Client: The target is large ribosomal subunit protein bL12 from Xylella fastidiosa: MSLTNEKIVEAIAEKSIMEVMELVKAIEDRFGVSAAAPVMVSGSAAAAAPVEEQTEFTVTLKEAGAKKVEVIKAVRAVTGLGLKEAKDLTEAGGILKEAVSKEEAEKIKKELEAAGATVEVK

The starting binder is this nanobody: EVQLVESGGGVVQPGGSLRLSCAASGFTGRPKNVYWYRQAAGIERELIASIIGEEPGKYVDSVKGRFTISRDNSENTMYLQMNSLRAEDTGLYYCATYYFVRGYASLVWGQGTLVTVSS

Modelled complex:
Amino acid sequence: MSLTNEKIVEAIAEKSIMEVMELVKAIEDRFGVSAAAPVMVSGSAAAAAPVEEQTEFTVTLKEAGAKKVEVIKAVRAVTGLGLKEAKDLTEAGGILKEAVSKEEAEKIKKELEAAGATVEVK
Amino acid sequence: EVQLVESGGGVVQPGGSLRLSCAASGFTGRPKNVYWYRQAAGIERELIASIIGEEPGKYVDSVKGRFTISRDNSENTMYLQMNSLRAEDTGLYYCATYYFVRGYASLVWGQGTLVTVSS
Repeated sequence: MSLTNEKIVEAIAEKSIMEVMELVKAIEDRFGVSAAAPVMVSGSAAAAAPVEEQTEFTVTLKEAGAKKVEVIKAVRAVTGLGLKEAKDLTEAGGILKEAVSKEEAEKIKKELEAAGATVEVK
Repeated sequence: EVQLVESGGGVVQPGGSLRLSCAASGFTGRPKNVYWYRQAAGIERELIASIIGEEPGKYVDSVKGRFTISRDNSENTMYLQMNSLRAEDTGLYYCATYYFVRGYASLVWGQGTLVTVSS
């Protein structure tokens, strides 16, 4: 019974990148193949990177800082929430916007940081 | 459509404990911002605890050390463990999250679960 390609792939998928690189080197040594070929034949990895650029961002309020009133005003503008809800969100922290462009996320971050808040974009 | 359903309220004696549950349904993923509010009779709803993403829970001073917010492994049910309950803890308890539409927040509430602390 020969080892199937699927089982070999499962075993490789469990390894870290460093472990995979060591395996490639061992294969090169055992079979006498060119070291340059592993770089060129990693095409599956290159083809698998279709999602490397993020297009949607989440803006999260981490800390309101000392100027809570200014931050509450900015939170109301960004979220559309009423005063009570915006005050609660400002005090508790949390997501202010979801699924926005990088440009919009950075604009919101700058506005909140100008009011003294600590904001995370990711 | 999104829903939150609270449960676990009841009548307890001062010093007692209750565990409230908040079941979320209809969300495209798990709610990331989870808040617990309480509303005593004649008083505006008060934010008392929150848990955001994977961060530890946050609490207002009046409940800090007594209440603990948590999630289960499925991340569709959130909990509020209430210990050392006092008469002033009596009220309706709501869980809430912000549901986002085109980047704007809309607040989603449950119907509330009643907690009565009386001797």

Where do they meet?

Consultant: The site spans the target's helical and loop residues from Val78 to Gly93, and strand residues around Thr60 and from Gly94 to Glu98. Numbering is sequential along each chain, with no antibody scheme. All structures, and the effects of every change, are computed rather than measured.

The binder's CDR1 and CDR2 cover the target around Gly93, while CDR3 reaches Thr79, Leu81, Leu89 and the Ile95 strand. The framework meets target Lys84 and Asp88.

Client: What happens with arginine in place of Lys32 in CDR1 and leucine in place of Tyr104 in CDR3?

Consultant: Predicted binding is about the same, so the starting design remains the current lead. Arg32 loses the lysine's contact with target Ile95, and Leu104, like the tyrosine, only grazes target Thr79 and Gly80.

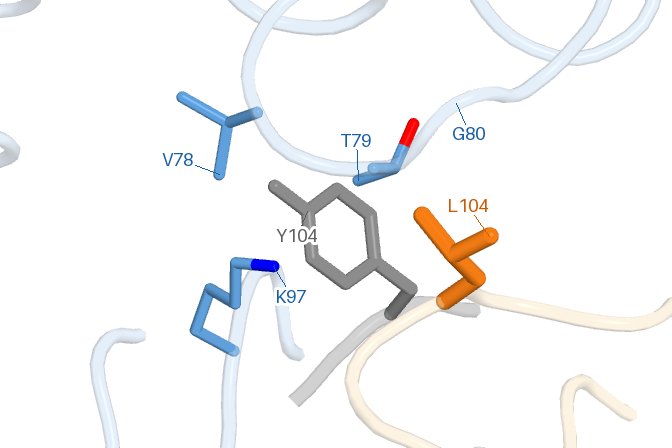
Leucine in place of Tyr104 near target Thr79, Gly80 and Lys97, with the old side chain gray, the new one orange and target residues blue. Each close-up shows one of several predicted models, with close polar atoms joined by dashes; the text follows the consensus of the predictions, so the two can differ.

Client: And glutamine in place of Asn33 in CDR1, again with leucine in place of Tyr104?

Consultant: This variant ranks better and becomes the current lead. Asn33 rests against target Gly94 and Ile95; the longer glutamine leaves Gly94 but adds a hydrogen bond to the Ile95 backbone. That bond plausibly helps, as Leu104 stays peripheral, though neither change appears alone.

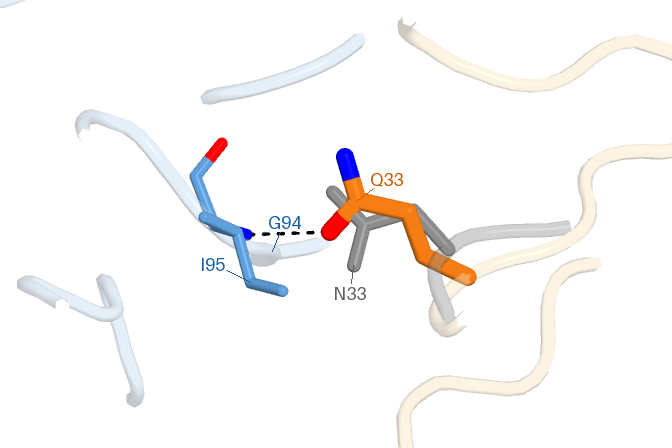
Glutamine in place of Asn33, with target Gly94 and Ile95.

Client: What about valine in place of Ile52 in CDR2?

Consultant: It ranks level with the current lead, so isoleucine stays. Valine, one carbon smaller, still touches target Gly94 but no longer Gly93, apparently at little cost.

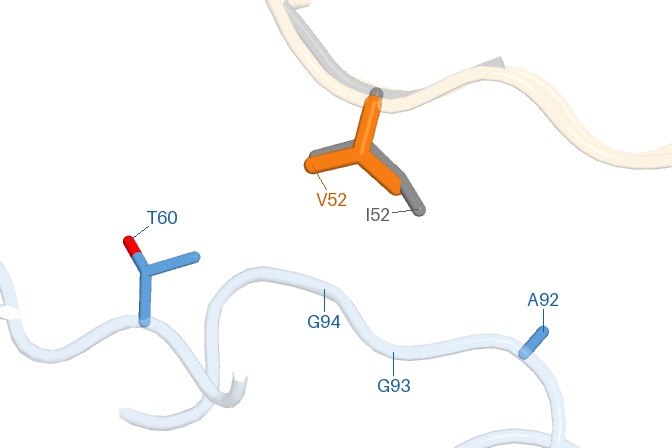
Valine in place of Ile52, beside target Gly93 and Gly94.

Client: How about arginine in place of Lys32 with glutamate in place of Ser106 in CDR3?

Consultant: The ranking hardly moves, and neither is kept. In the current lead, Lys32 already touches target Ile95 and forms a salt bridge with Glu98. Arginine preserves both and hydrogen-bonds to target Thr58, but losses elsewhere, including binder Tyr35's contact with target Ala92, may offset that. Position 106 has no lasting contact either way.

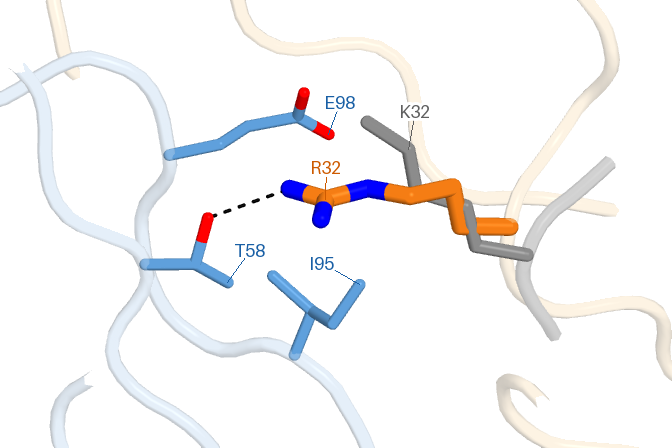
Arginine in place of Lys32, with target Thr58, Ile95 and Glu98.

Client: Suppose we have arginine in place of Lys32, valine in place of Gln33 and, in CDR3, glutamate in place of Phe100?

Consultant: That is predicted to weaken binding greatly, and the variant is dropped. The binder cannot be placed reliably, so its new contacts are unknown. Valine's side chain cannot make glutamine's hydrogen bond. Phe100 lies across target Ile95, Leu96 and Glu98, where glutamate would remove an aromatic surface and bring like charges together. Either could hurt, but the three changes cannot be separated.

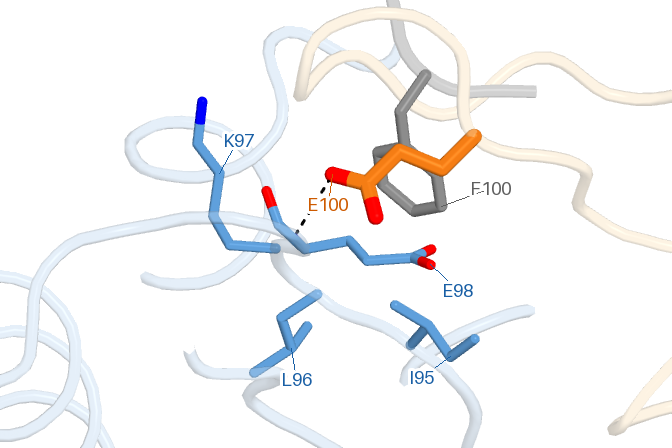
Glutamate in place of Phe100, with target Ile95 through Glu98.

Client: What of arginine in place of Lys32 with two CDR3 changes, isoleucine in place of Tyr98 and phenylalanine in place of Leu107?

Consultant: This is a slightly better predicted binder, and all three carry forward. Arg32 retains the lysine's partners. Ile98 keeps target Leu89 but gives up Leu81 and the tyrosine's hydrogen bond to the Glu85 backbone. Phe107 touches target Glu85, as leucine does, and also reaches Leu81, so its ring may cover the hydrophobic spot the tyrosine vacates.

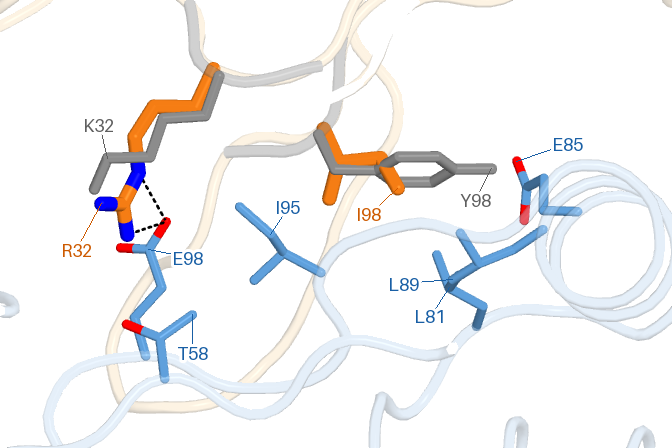
Arginine in place of Lys32 and isoleucine in place of Tyr98, with target Leu81, Glu85, Leu89, Ile95 and Glu98.

Client: And leucine in place of Glu55 in CDR2?

Consultant: Predicted binding is essentially unchanged, so the current lead stands. The salt bridge to target Lys62 gives way to a glancing touch. New contacts may compensate: binder Glu44 pairs with target Lys84, and binder Lys58 bonds to the backbone of target Glu91.

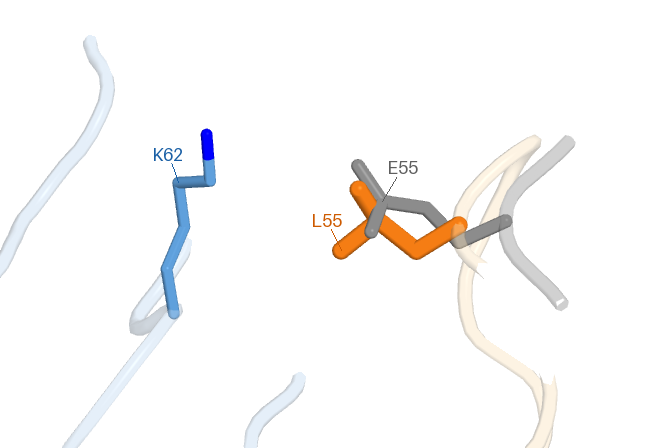
Leucine in place of Glu55, near target Lys62.

Client: What if leucine in place of Glu55 comes with alanine in place of Val34, glycine in place of Glu54 and arginine in place of Tyr99?

Consultant: Together they are predicted to stabilize the complex slightly, and all four enter the current lead. Leu55 again forfeits the salt bridge. Positions 34, 54 and 99, one in each CDR, have no steady hold on the target before or after, so contacts don't explain the gain.

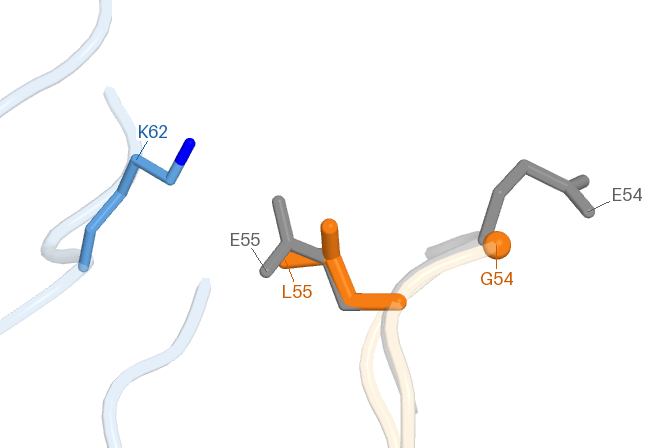
Leucine in place of Glu55 and glycine in place of Glu54, with target Lys62 and the old binder overlaid on the new pose.

Client: How does threonine in place of Ile52 fare?

Consultant: It ranks worse and is discarded. Like valine, it keeps target Gly94 and loses Gly93. Here, however, binder Tyr35 also loses its contact with target Ala92 and its hydrogen bond to the Gly93 backbone, and binder Arg45 loses its backbone bond to target Lys84. Since similarly sized valine is tolerated in an earlier lead, polarity and these wider losses seem likelier causes than size.

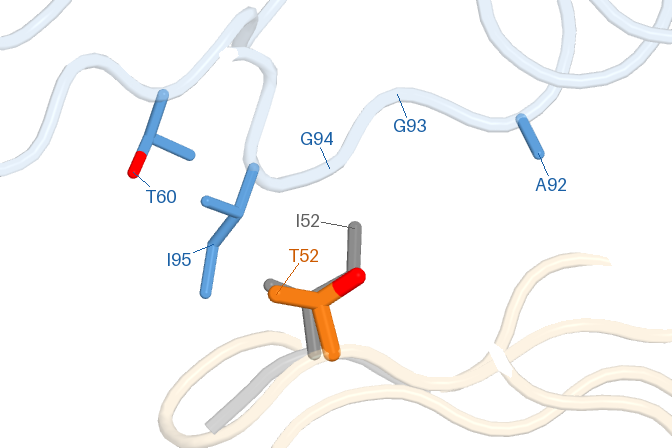
Threonine in place of Ile52, with target Thr60 and Ala92 through Ile95.

Client: And tryptophan in place of Ser50 in CDR2?

Consultant: That makes a poorer predicted binder, so serine stays. Serine merely brushes target Ala92, whereas tryptophan presses against it and bonds to its backbone. Yet binder Tyr35 loses both its contacts, and binder Ile52 loses target Gly93. The bulky ring probably crowds its neighbors.

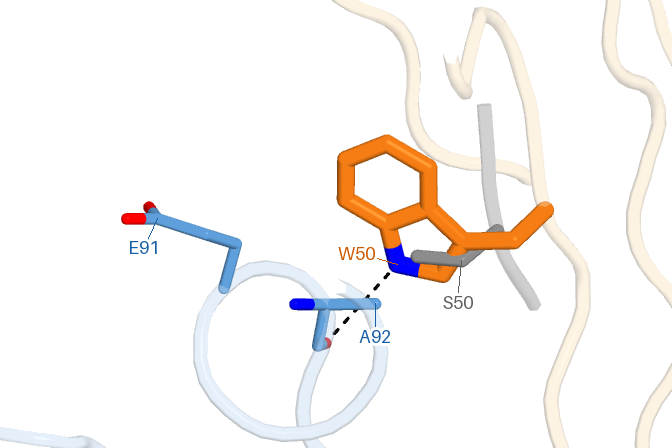
Tryptophan in place of Ser50, beside target Glu91 and Ala92.

Client: What about tyrosine in place of Ile52 with leucine in place of Ser106?

Consultant: The pair ranks about the same and is not adopted. Tyr52 keeps both target glycines, adding contact with Thr60 and a hydrogen bond to the Leu61 backbone. Those gains may balance the loss, once more, of binder Tyr35's contacts. Leu106 lacks serine's faint touch on target Leu81.

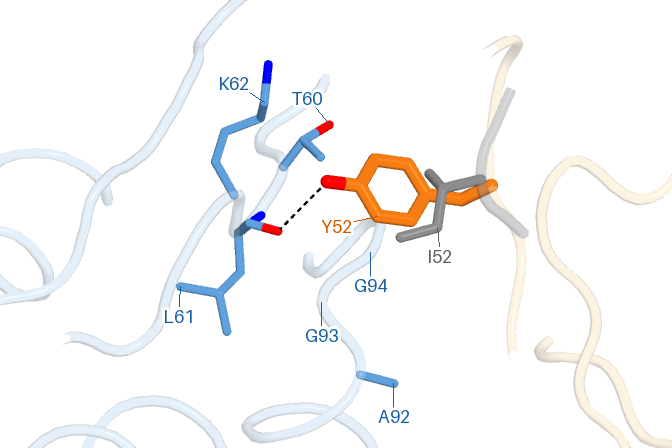
Tyrosine in place of Ile52, with target Thr60, Leu61, Gly93 and Gly94.

Client: And proline in place of Gly57 in CDR2, with glutamate in place of Ser106?

Consultant: These are predicted to strengthen binding slightly, and both are kept. Position 57 has no steady target partner, and Glu106 only skims target Leu81, as serine does. Proline might stiffen the loop, but the contacts offer no explanation.

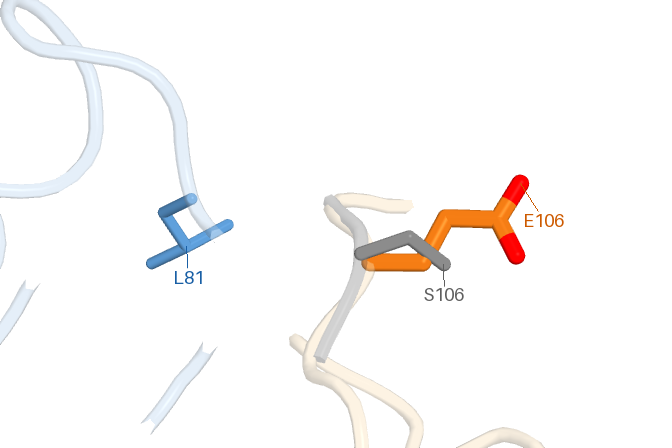
Glutamate in place of Ser106, near target Leu81.

Client: What does serine in place of Gly53 in CDR2 do?

Consultant: It ranks slightly better and joins the current lead. Neither residue steadily engages the target, so any benefit is presumably indirect, perhaps through reduced loop flexibility.

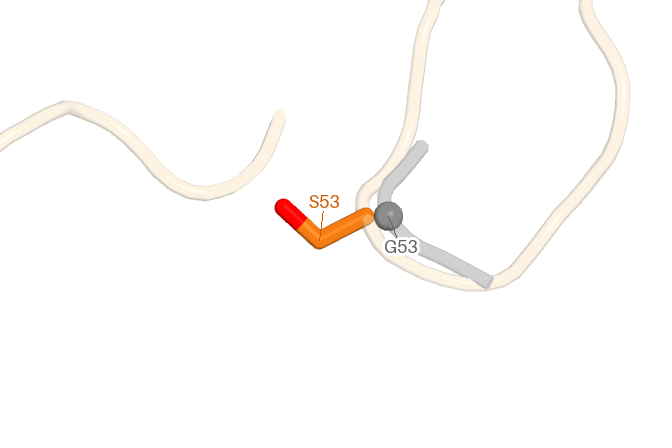
Serine in place of Gly53, with no target residue close enough to draw.

Client: And lysine in place of Gly29 in CDR1?

Consultant: The result is a slightly better predicted binder, so lysine is retained. Neither residue makes a lasting target contact, leaving the reason unclear.

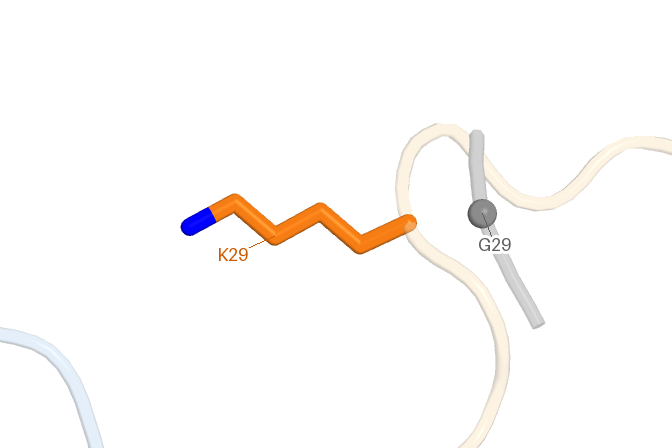
Lysine in place of Gly29, with no target residue near enough to show.

Client: Which design is best overall?

Consultant: That last variant, which ranks far better than the start and has a confidently predicted interface: EVQLVESGGGVVQPGGSLRLSCAASGFTKRPRQAYWYRQAAGIERELIASIISGLPPKYVDSVKGRFTISRDNSENTMYLQMNSLRAEDTGLYYCATIRFVRGLAEFVWGQGTLVTVSS

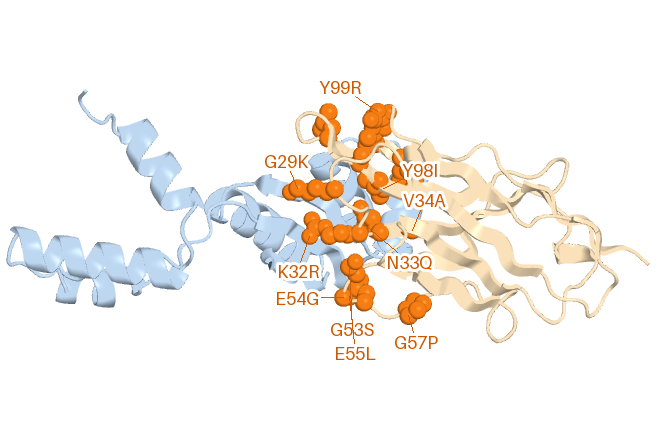
The final complex, with the target pale blue, the binder pale orange and side chains that differ from the start as orange spheres.

Client: So what does this target want from a binder?

Consultant: The predictions favor hydrogen bonds to its exposed backbone, surrounded by hydrophobic contact. Binder Gln33 offers an amide to target Ile95, binder Tyr35 a hydroxyl to target Gly93, and binder Ala105 its own backbone to target Thr79. Framework Tyr37 bonds to target Asp88, and either lysine or arginine at binder position 32 can pair with target Glu98.

For packing, they favor aromatic Phe100 along the target's Ile95 strand, nonpolar Ile98 and Phe107 over target Leu89 and Leu81, and isoleucine at 52 against the target's two glycines, with valine or tyrosine tolerated.

They disfavor small, polar threonine at binder position 52, bulky tryptophan at 50, and the combination that removes Gln33 and makes position 100 acidic. Extra contacts need not improve predicted binding when Tyr35's are lost, while several small predicted gains come from loop positions with little or no target contact.